Interviewer: The target is the VIT domain of rat von Willebrand factor A domain-containing protein 5A, and the starting design is a 94-residue minibinder.

The target sequence: MEHHWGLITGNKEKVPLKSISVTLSINDFVAAVAATLHYENEEKVPIEAMFVFPMDEDSAVYSFEALVDGKKIVAELQDKTKAHSKYEEALSQGHQAYLLEEDDYSRDVFSCNVGNLQPGTKVAVTLRYVQ

The starting design: EEEYEWEELPVDPEFVFDLDDLDGNIARARVNKPLPEEPGILEAEITLTPNDGRPLTRSVRLGDFRIVVEFFNDPDDPDKRILRVRIFRLRPRR

Here is the predicted structure of the unmutated complex.
């Protein structure tokens, strides 16, 4: 089995990818990418999933958002304290939220916990980065 | 042992622009490709803002995809520019 990117379970199995929508904005020196990836938990049991995305050395992620069964999770890359405060604030306003943490062990991989996905849950991940 | 290589997905048509039709030097194109292992599609909308009309080649990595955008003068018509989009997938070499 090859190692791949996307929504991955703790058993390193891939959650099925259903479609990709990409917007590329390119000028002389910068390519801005907005990618929305659509997934679905097709298992008959809940799964725990993490989003993993390979990053070239010249890439910089500036936005990560996830919709889990239509409920929006919004996170920005910040230190852990500020991200945790925004997470707590979103929950207090009745929004569903998940914490975003940058992987401290690898600069070549972006990762984010998406959490527990019930059977049939649909996930849309939007990642924005520049190259 | 296996190695990896970039395999080009089926080639899309080239997009041709008249210089008079470029609004603010912006070229836009939309590309749809079937996903190799899923029934869905990859849809890409490309907006290019070329500087001074020079040729441009840009490669963008998205997961195990690579999207190469080329924008250049039509060698047969000085009033036209061509946008070519090529999409590659990383695969084990056989």
């Amino acid at each position: 089995m090859e190692h791949h990117w996307g929504l991955i379970t703790g058993n390193k199995e891939k959650v099925p990818l259903k479609s990709i929508s990409v917007t590329l904005s390119i000028n002389d020196f910068v390519a801005a990418v907005a990618a929305t990836l659509h997934y679905e938990n097709e298992e008959k049991v809940p799964i725990e999933a993490m989003f993993v995305f390979p990053m070239d050395e010249d890439s910089a992620v500036y936005s990560f958002e996830a919709l889990v069964d239509g409920k929006k999770i919004v996170a920005e890359l910040q230190d852990k304290t500020k991200a945790h405060s925004k997470y707590e604030e979103a929950l207090s306003q009745g929004h569903q939220a998940y914490l975003l943490e940058e992987d401290d062990y690898s600069r070549d991989v972006f990762s984010c916990n998406v959490g527990n996905l019930q059977p049939g849950t649909k996930v849309a991940v939007t990642l924005r980065y520049v190259q | 042992e296996e190695e990896y290589e970039w395999e080009e997905l089926p080639v899309d048509p080239e997009f041709v622009f008249d210089l008079d039709d470029l609004d603010g030097n912006i070229a836009r194109a939309r590309v749809n490709k079937p996903l190799p292992e899923e029934p869905g599609i990859l849809e890409a909308e490309i907006t290019l803002t070329p500087n001074d009309g020079r040729p441009l080649t840009r490669s963008v990595r998205l997961g195990d995809f690579r999207i190469v955008v080329e924008f250049f003068n039509d060698p047969d018509d000085p009033d036209k520019r061509i946008l070519r989009v090529r999409i590659f997938r990383l695969r084990p070499r056989r």

How does the binder sit?

Designer: Its fourth strand pairs, backbone to backbone, with the target strand running from Ile20 to Ile26, while nonpolar binder side chains cover target Ile20, Val22, Leu24 and Ile26. Its fifth strand reaches target Asp56, Tyr129 and Gln131. All structures and shifts in binding here are computed, not measured. Each design is compared with the best so far, the parent sequence.

Interviewer: What happens when the binder takes Glu43 to Thr, Pro50 to Ser and Arg58 to Lys?

Designer: Glu43 pairs with target Ile20 and Val22, loop residue Pro50 grazes target Asp28, and fifth-strand Arg58 lies against target Ile26, Val30 and Ala31. Predicted binding is stronger, and all three changes carry forward. Lys58 adds hydrogen bonds to the target backbone at Phe29 and Gln131, while threonine generally suits a strand. Either could help, but neither is isolated.

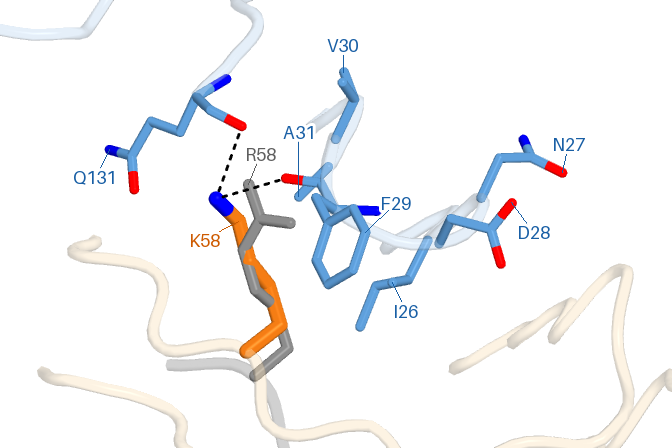
Binder Arg58 to Lys near target Ile26, Phe29 and Gln131, with the old side chain gray, the new one orange and target residues blue. Each close-up shows one of several predicted models, with close polar atoms joined by dashes; the text goes by what most predictions agree on, which may be fewer bonds.

Interviewer: What about Asp64 to Asn with Phe65 to Tyr?

Designer: Asp64, in a loop, hydrogen-bonds to target Trp5, and sixth-strand Phe65 touches target Ile20. The pair is expected to enhance affinity and joins the parent sequence. Both new residues rest against Trp5, though the hydrogen bond goes. Aromatic contact between tyrosine and tryptophan may contribute.

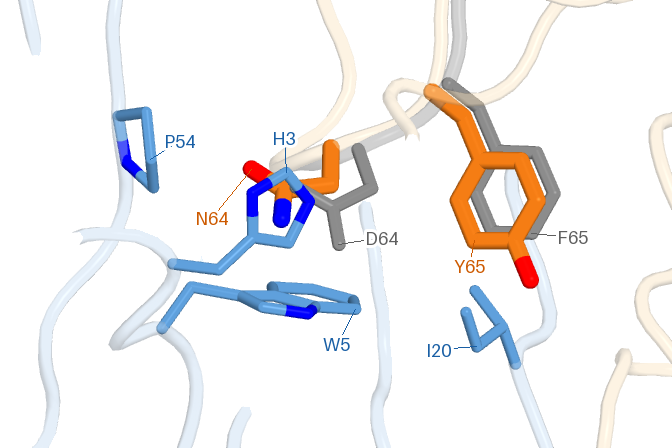
Binder Asp64 to Asn and Phe65 to Tyr, with target Trp5 and Ile20.

Interviewer: And Glu45 to Asn with Thr49 to Gln?

Designer: In the pairing strand, Glu45 bonds to target Val22 and Leu24, and Thr49 to target Ile26 and Asp28, also touching Asn27. Predicted binding is about the same, so the parent sequence stays. The Asn27 contact goes, but the backbone bonds survive, which probably explains the tolerance.

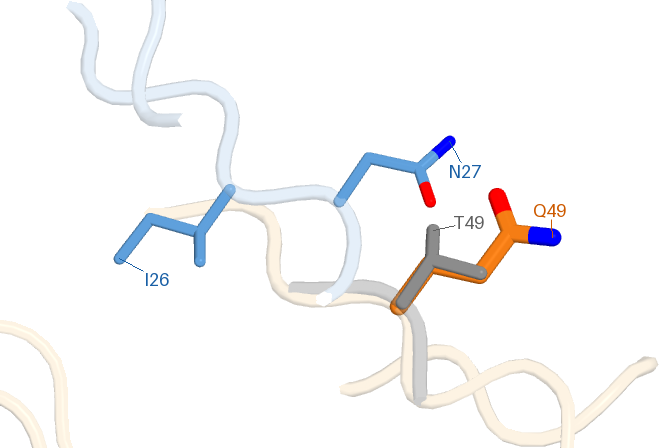
Binder Thr49 to Gln beside target Ile26 and Asn27.

Interviewer: How do Lys58 to Val and Leu90 to Ser fare?

Designer: Lys58 spans target Ile26 and Phe29 through Ala31, and bonds to the target backbone; seventh-strand Leu90 touches target His3. Predicted binding is much weaker. Valine still meets Ile26 and Phe29 but cannot make lysine's hydrogen bonds, and serine hardly reaches His3. Shortening either side chain could be responsible.

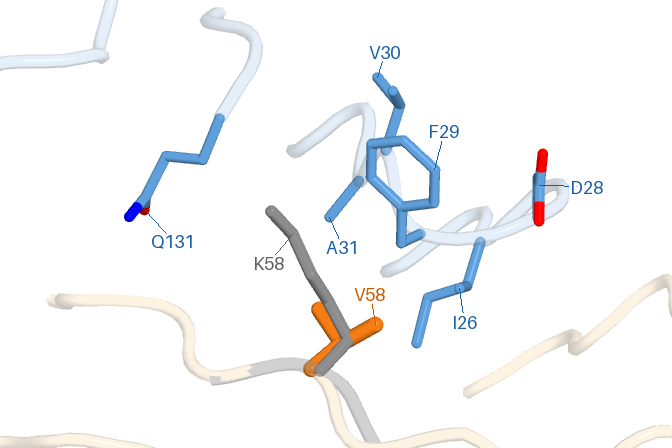
Binder Lys58 to Val among target Ile26, Phe29 and Gln131.

Interviewer: What of Glu45 to Val and Val60 to Leu?

Designer: Glu45 pairs with target Val22 and Leu24, and fifth-strand Val60 sits against that same Leu24. This design is expected to reduce affinity. The pairing holds and Leu60 also reaches target Ala31 and Gln131, but binder Lys58 loses its packing against target Phe29 and Ala31. Leucine may be crowding its neighbor.

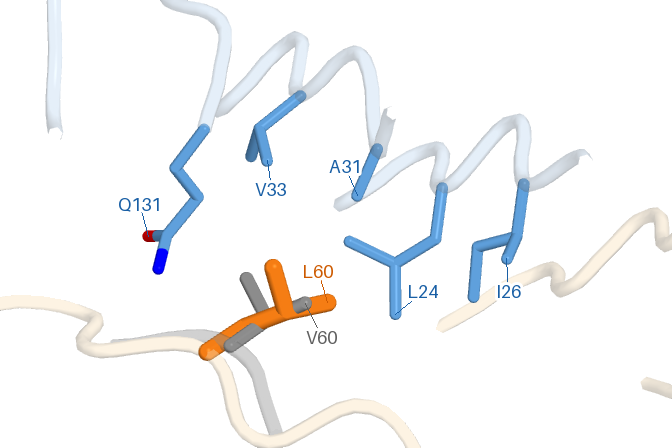
Binder Val60 to Leu near target Leu24, Ala31 and Gln131.

Interviewer: Suppose the changes are Thr43 to Glu, Leu56 to Phe and Asn64 to Asp?

Designer: Thr43 pairs with target Ile20 and Val22, fifth-strand Leu56 touches target Asp28, and Asn64 meets target Trp5. Predicted binding is weaker. Phe56 moves to target Ile26 and Phe29, and Asp64 regains its Trp5 hydrogen bond, but binder Tyr65 leaves Trp5 and binder Arg66 loses a salt bridge to target Asp56. Those losses may outweigh the gains.

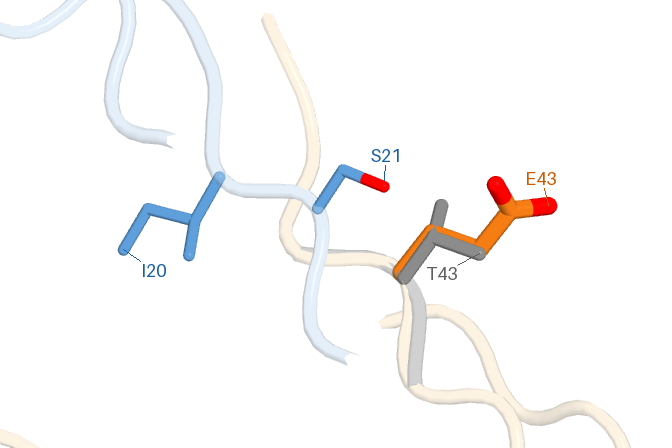
Binder Thr43 to Glu beside target Ile20 and Ser21.

Interviewer: What follows from Ile46 to Val and Arg61 to Ser?

Designer: Fourth-strand Ile46 touches target Leu24. Fifth-strand Arg61 forms a salt bridge with target Asp56 and backbone bonds to target Tyr129 and Gln131. Expected affinity is essentially unchanged, and the changes are not kept. Valine still reaches Leu24, while serine retains the backbone bonds and hydrogen-bonds to Asp56, perhaps preserving enough of the interface.

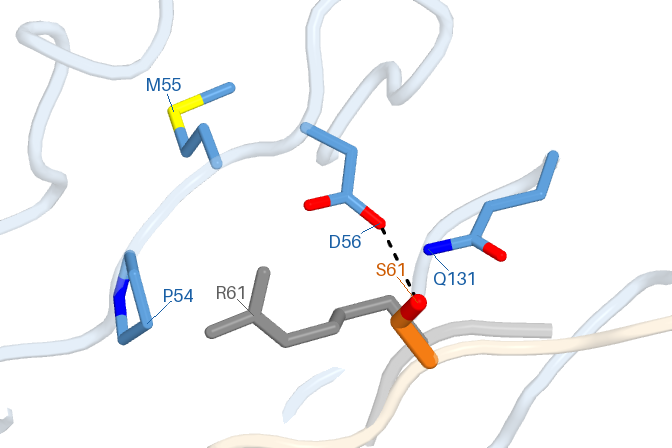
Binder Arg61 to Ser near target Asp56 and Gln131.

Interviewer: And Ile41 to Leu together with Thr43 to Glu?

Designer: Both pair with target Ile20, and Thr43 also with target Val22. Here predicted binding is far weaker. The backbone bonds remain, yet binder Ile46 loses target Leu24 and binder Lys58 no longer rests against target Phe29. Each change removes a beta-branched side chain, a shape that favors strands, so the strand may sit less well.

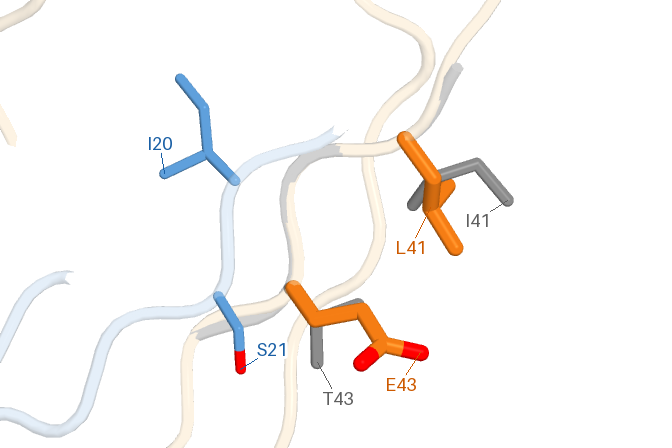
Binder Ile41 to Leu and Thr43 to Glu, with target Ile20 and Ser21.

Interviewer: How about Tyr4 to Leu and Lys58 to Ile?

Designer: First-strand Tyr4 touches target His3, while Lys58 bonds to target Phe29 and Gln131. Together the changes are expected to reduce affinity. Leu4 meets target Glu2 and His3. Ile58, like valine, keeps target Ile26 and Phe29 but loses the hydrogen bonds, suggesting that nonpolar contact alone does not replace lysine.

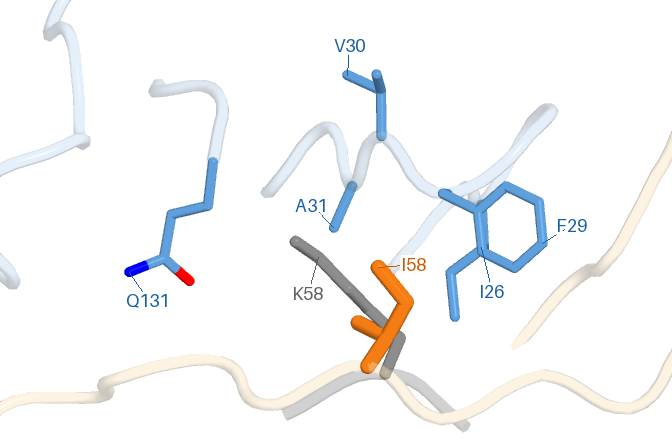
Binder Lys58 to Ile among target Ile26, Phe29 and Gln131.

Interviewer: What do Tyr4 to Phe, Ser50 to Pro and Phe88 to Leu do?

Designer: Tyr4 meets target His3, Ser50 skims target Asp28, and seventh-strand Phe88 has no lasting target contact. Predicted binding is weaker. The replacements behave much the same, so their own contacts do not explain it. Elsewhere, binder Leu48 loses target Ile26, possibly through an effect on the binder's fold.

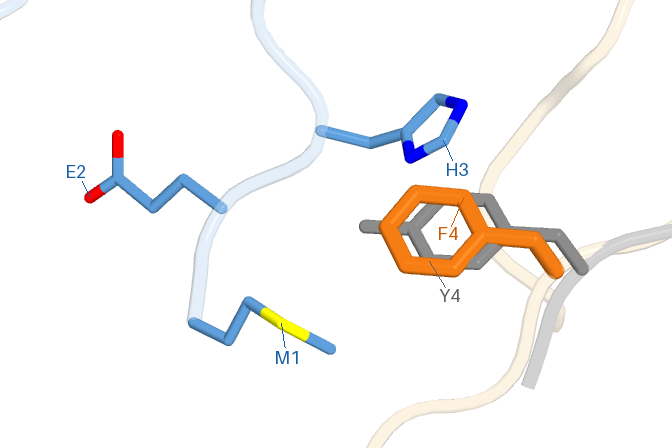
Binder Tyr4 to Phe beside target Met1, Glu2 and His3.

Interviewer: And Tyr4 to Thr with Leu62 to Trp?

Designer: Tyr4 lies against target His3, and fifth-strand Leu62 against target Val22 and Phe53. The design is expected to reduce affinity sharply. Thr4 shifts to target Met1, and tryptophan adds target Trp5, Ile20 and Ala35, but binder Ile41 loses its backbone pairing with Ile20. The large ring may wedge the strands apart despite touching more.

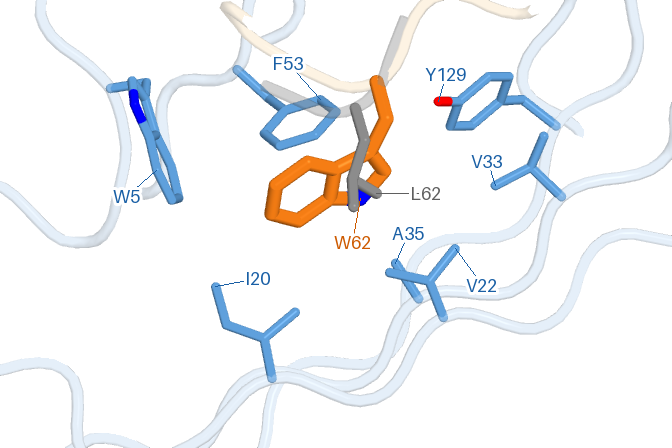
Binder Leu62 to Trp among target Trp5, Ile20, Val22 and Phe53.

Interviewer: What about Glu2 to Ala alongside Arg61 to Ser?

Designer: Binder Glu2 only brushes target Met1, while Arg61 has its salt bridge to target Asp56. Predicted binding holds about level, and the parent sequence stands. Ala2 makes no consistent contact. Ser61 keeps its backbone bonds without bonding to Asp56, suggesting that this salt bridge is dispensable.

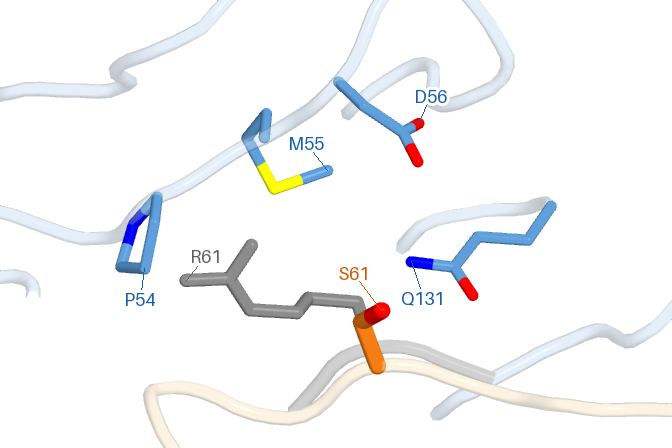
Binder Arg61 to Ser with target Pro54, Asp56 and Gln131.

Interviewer: How does Arg61 to Leu with Leu62 to Trp compare?

Designer: Arg61 engages target Asp56, Tyr129 and Gln131, and Leu62 meets target Val22 and Phe53. Predicted binding is much weaker. Leu61 keeps the backbone bonds without the salt bridge, tryptophan again reaches target Trp5 and Ile20, and the binder shifts position. Since serine is tolerated at 61, bulk at 62 is the likelier cause.

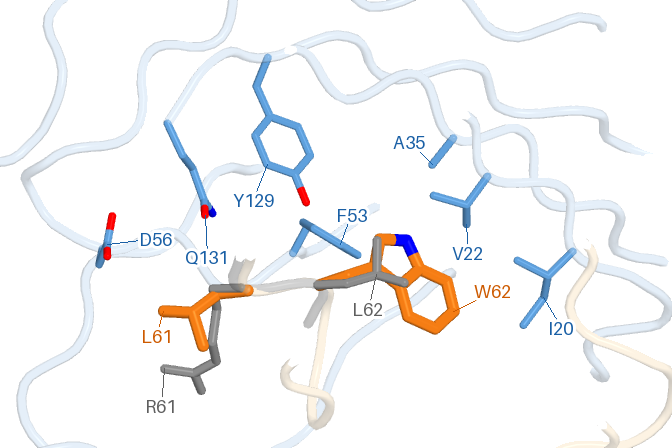
Binder Arg61 to Leu and Leu62 to Trp near target Val22, Phe53 and Asp56, with the old binder overlaid on the new pose.

Interviewer: What happens with Ser59 to Tyr and Leu90 to Met?

Designer: Fifth-strand Ser59 just reaches target Gln131, and Leu90 touches target His3. These are expected to reduce affinity slightly. Tyrosine gains no firm contact, methionine has no stable partner, and binder Tyr4 also leaves His3. A looser hold on the target's N-terminus may account for it.

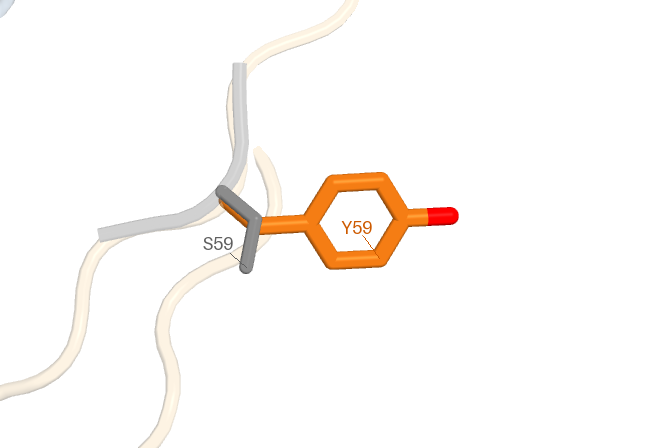
Binder Ser59 to Tyr, with no target residue near enough to draw.

Interviewer: And Gly40 to Ala with Leu48 to Val?

Designer: Gly40, in the loop before the pairing strand, grazes target Lys18; Leu48, within that strand, covers target Ile26. Predicted binding is slightly stronger, and both changes enter the parent sequence. Ala40 rests against target Leu17 and Lys18, Val48 keeps Ile26, and binder Glu38 gains a salt bridge to target Lys14. The added methyl may help seat the loop, though valine could contribute too.

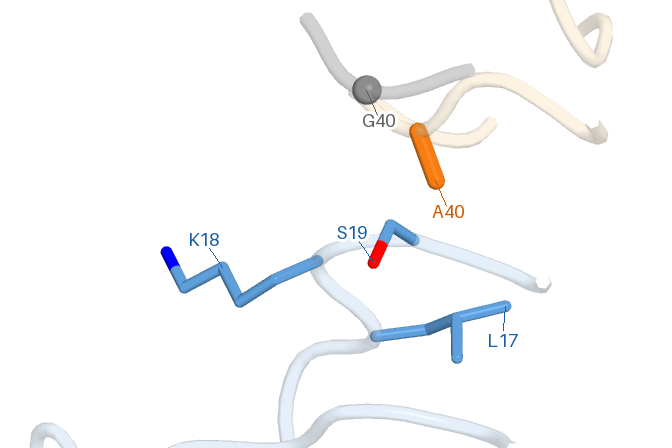
Binder Gly40 to Ala beside target Leu17, Lys18 and Ser19.

Interviewer: What comes of Thr43 to Glu and Asn51 to Ala?

Designer: Thr43 pairs with target Ile20 and Val22, and loop residue Asn51 hydrogen-bonds to target Asn27 and Asp28. This combination is expected to reduce affinity. Glu43 stays paired, but Ala51 retains only a backbone bond to Asp28. The missing amide could matter, as could glutamate's lower preference for strands.

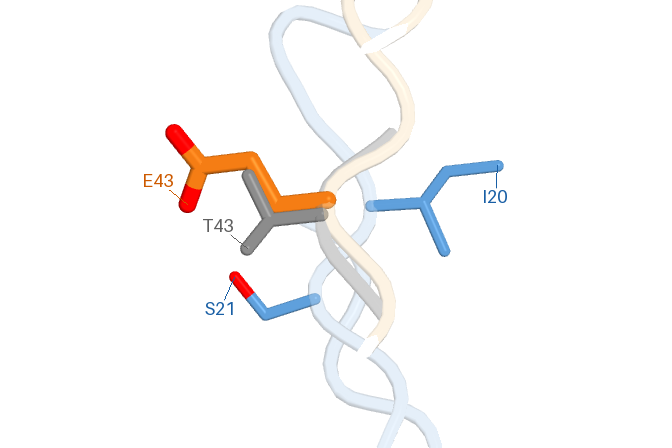
Binder Thr43 to Glu near target Ile20 and Ser21.

Interviewer: How about Ile41 to Tyr, Glu45 to Leu and Val60 to Asn?

Designer: Ile41 and Glu45 pair with the target strand, while Val60 touches target Leu24 and Gln131. Predicted binding scarcely moves, so none is kept. The pairing persists and Asn60 still meets Leu24. Binder Lys58 loses its hydrogen bonds, so either they are not essential or new contacts from binder Glu1 compensate.

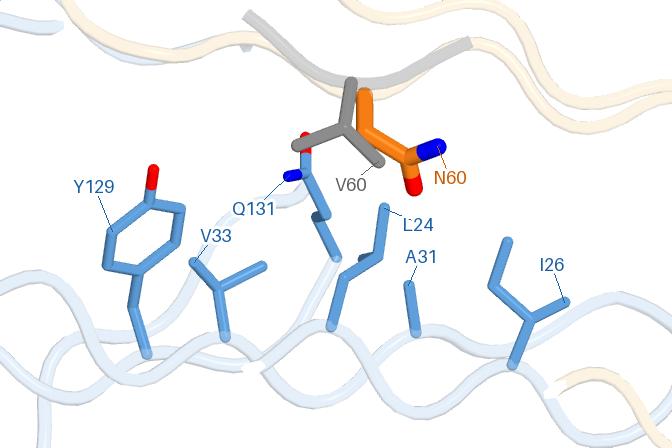
Binder Val60 to Asn among target Leu24, Ile26 and Gln131.

Interviewer: And Glu45 to Asn with Asp79 to Asn?

Designer: Glu45 bonds to target Val22 and Leu24, while Asp79 sits in a loop without a regular target partner. Expected affinity is about the same, leaving the parent sequence in place. Asn45 keeps the pairing and Asn79 remains unengaged, again suggesting that position 45 works mainly through its backbone.

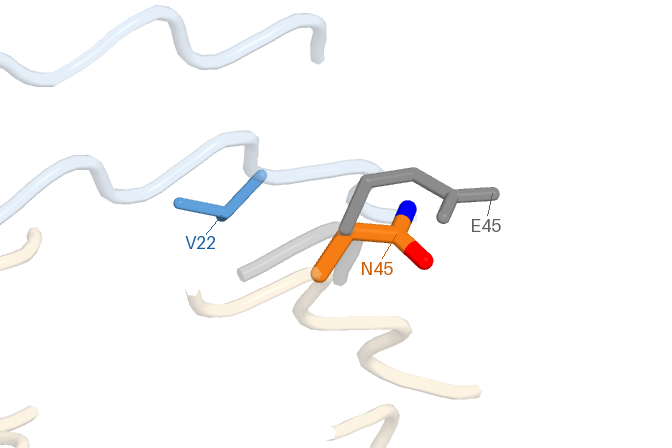
Binder Glu45 to Asn beside target Val22.

Interviewer: What about Tyr4 to His and Ala40 to Asp?

Designer: Tyr4 touches target His3, and Ala40 lies against target Leu17 and Lys18. Predicted binding is far weaker. His4 finds no stable contact, Asp40 only skims Lys18, and binder Leu35 and Leu42 both lose target Ile20. The salt bridge to target Lys14 also goes. Aspartate may suit this partly nonpolar spot poorly despite the nearby lysine, although histidine could share the cost.

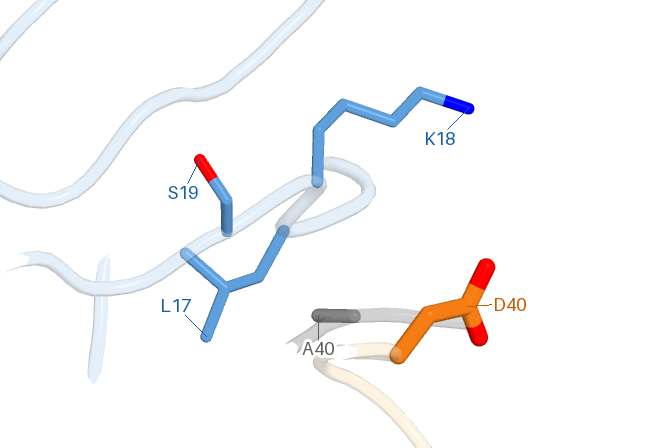
Binder Ala40 to Asp beside target Leu17, Lys18 and Ser19.

Interviewer: Which design comes out best overall?

Designer: The one carrying Gly40 to Ala, Glu43 to Thr, Leu48 to Val, Pro50 to Ser, Arg58 to Lys, Asp64 to Asn and Phe65 to Tyr. Its predicted binding is far stronger than the starting design's, and its interface is modelled with confidence.

Its sequence: EEEYEWEELPVDPEFVFDLDDLDGNIARARVNKPLPEEPAILTAEITVTSNDGRPLTKSVRLGNYRIVVEFFNDPDDPDKRILRVRIFRLRPRR

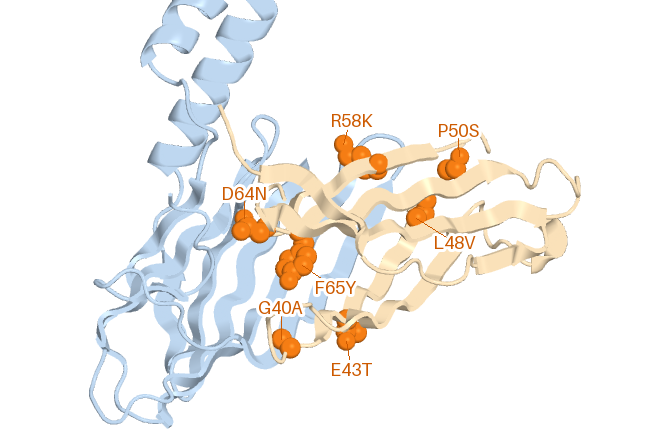
The whole final complex, with the target pale blue, the binder pale orange and side chains that differ from the start as orange spheres.

Interviewer: What does this target want from a binder?

Designer: The predictions favor a binder strand from 41 to 49 paired with target Ile20 through Asp28, with nonpolar side chains at binder 35, 42, 46, 48 and 62 covering the target strand's hydrophobic face. They favor threonine at binder 43, alanine at 40 against target Leu17, and asparagine at 51 beside target Asn27 and Asp28. They also prefer binder Lys58, which offers both a nonpolar stem and a hydrogen-bonding tip, binder Asn64 and Tyr65 at target Trp5, and binder Tyr4 and Leu90 at target His3. Binder positions 45 and 61 seem to contribute mainly backbone bonds and allow some variety.

On the binder, the predictions disfavor tryptophan at 62, glutamate at 43, aspartate at 40, and valine or isoleucine at 58. Because the changes come in groups, each preference is an inference, best supported where it recurs, as at 43, 58 and 62. Overall, they favor side chains that fit around the paired strands over bulkier ones that simply touch more of the target.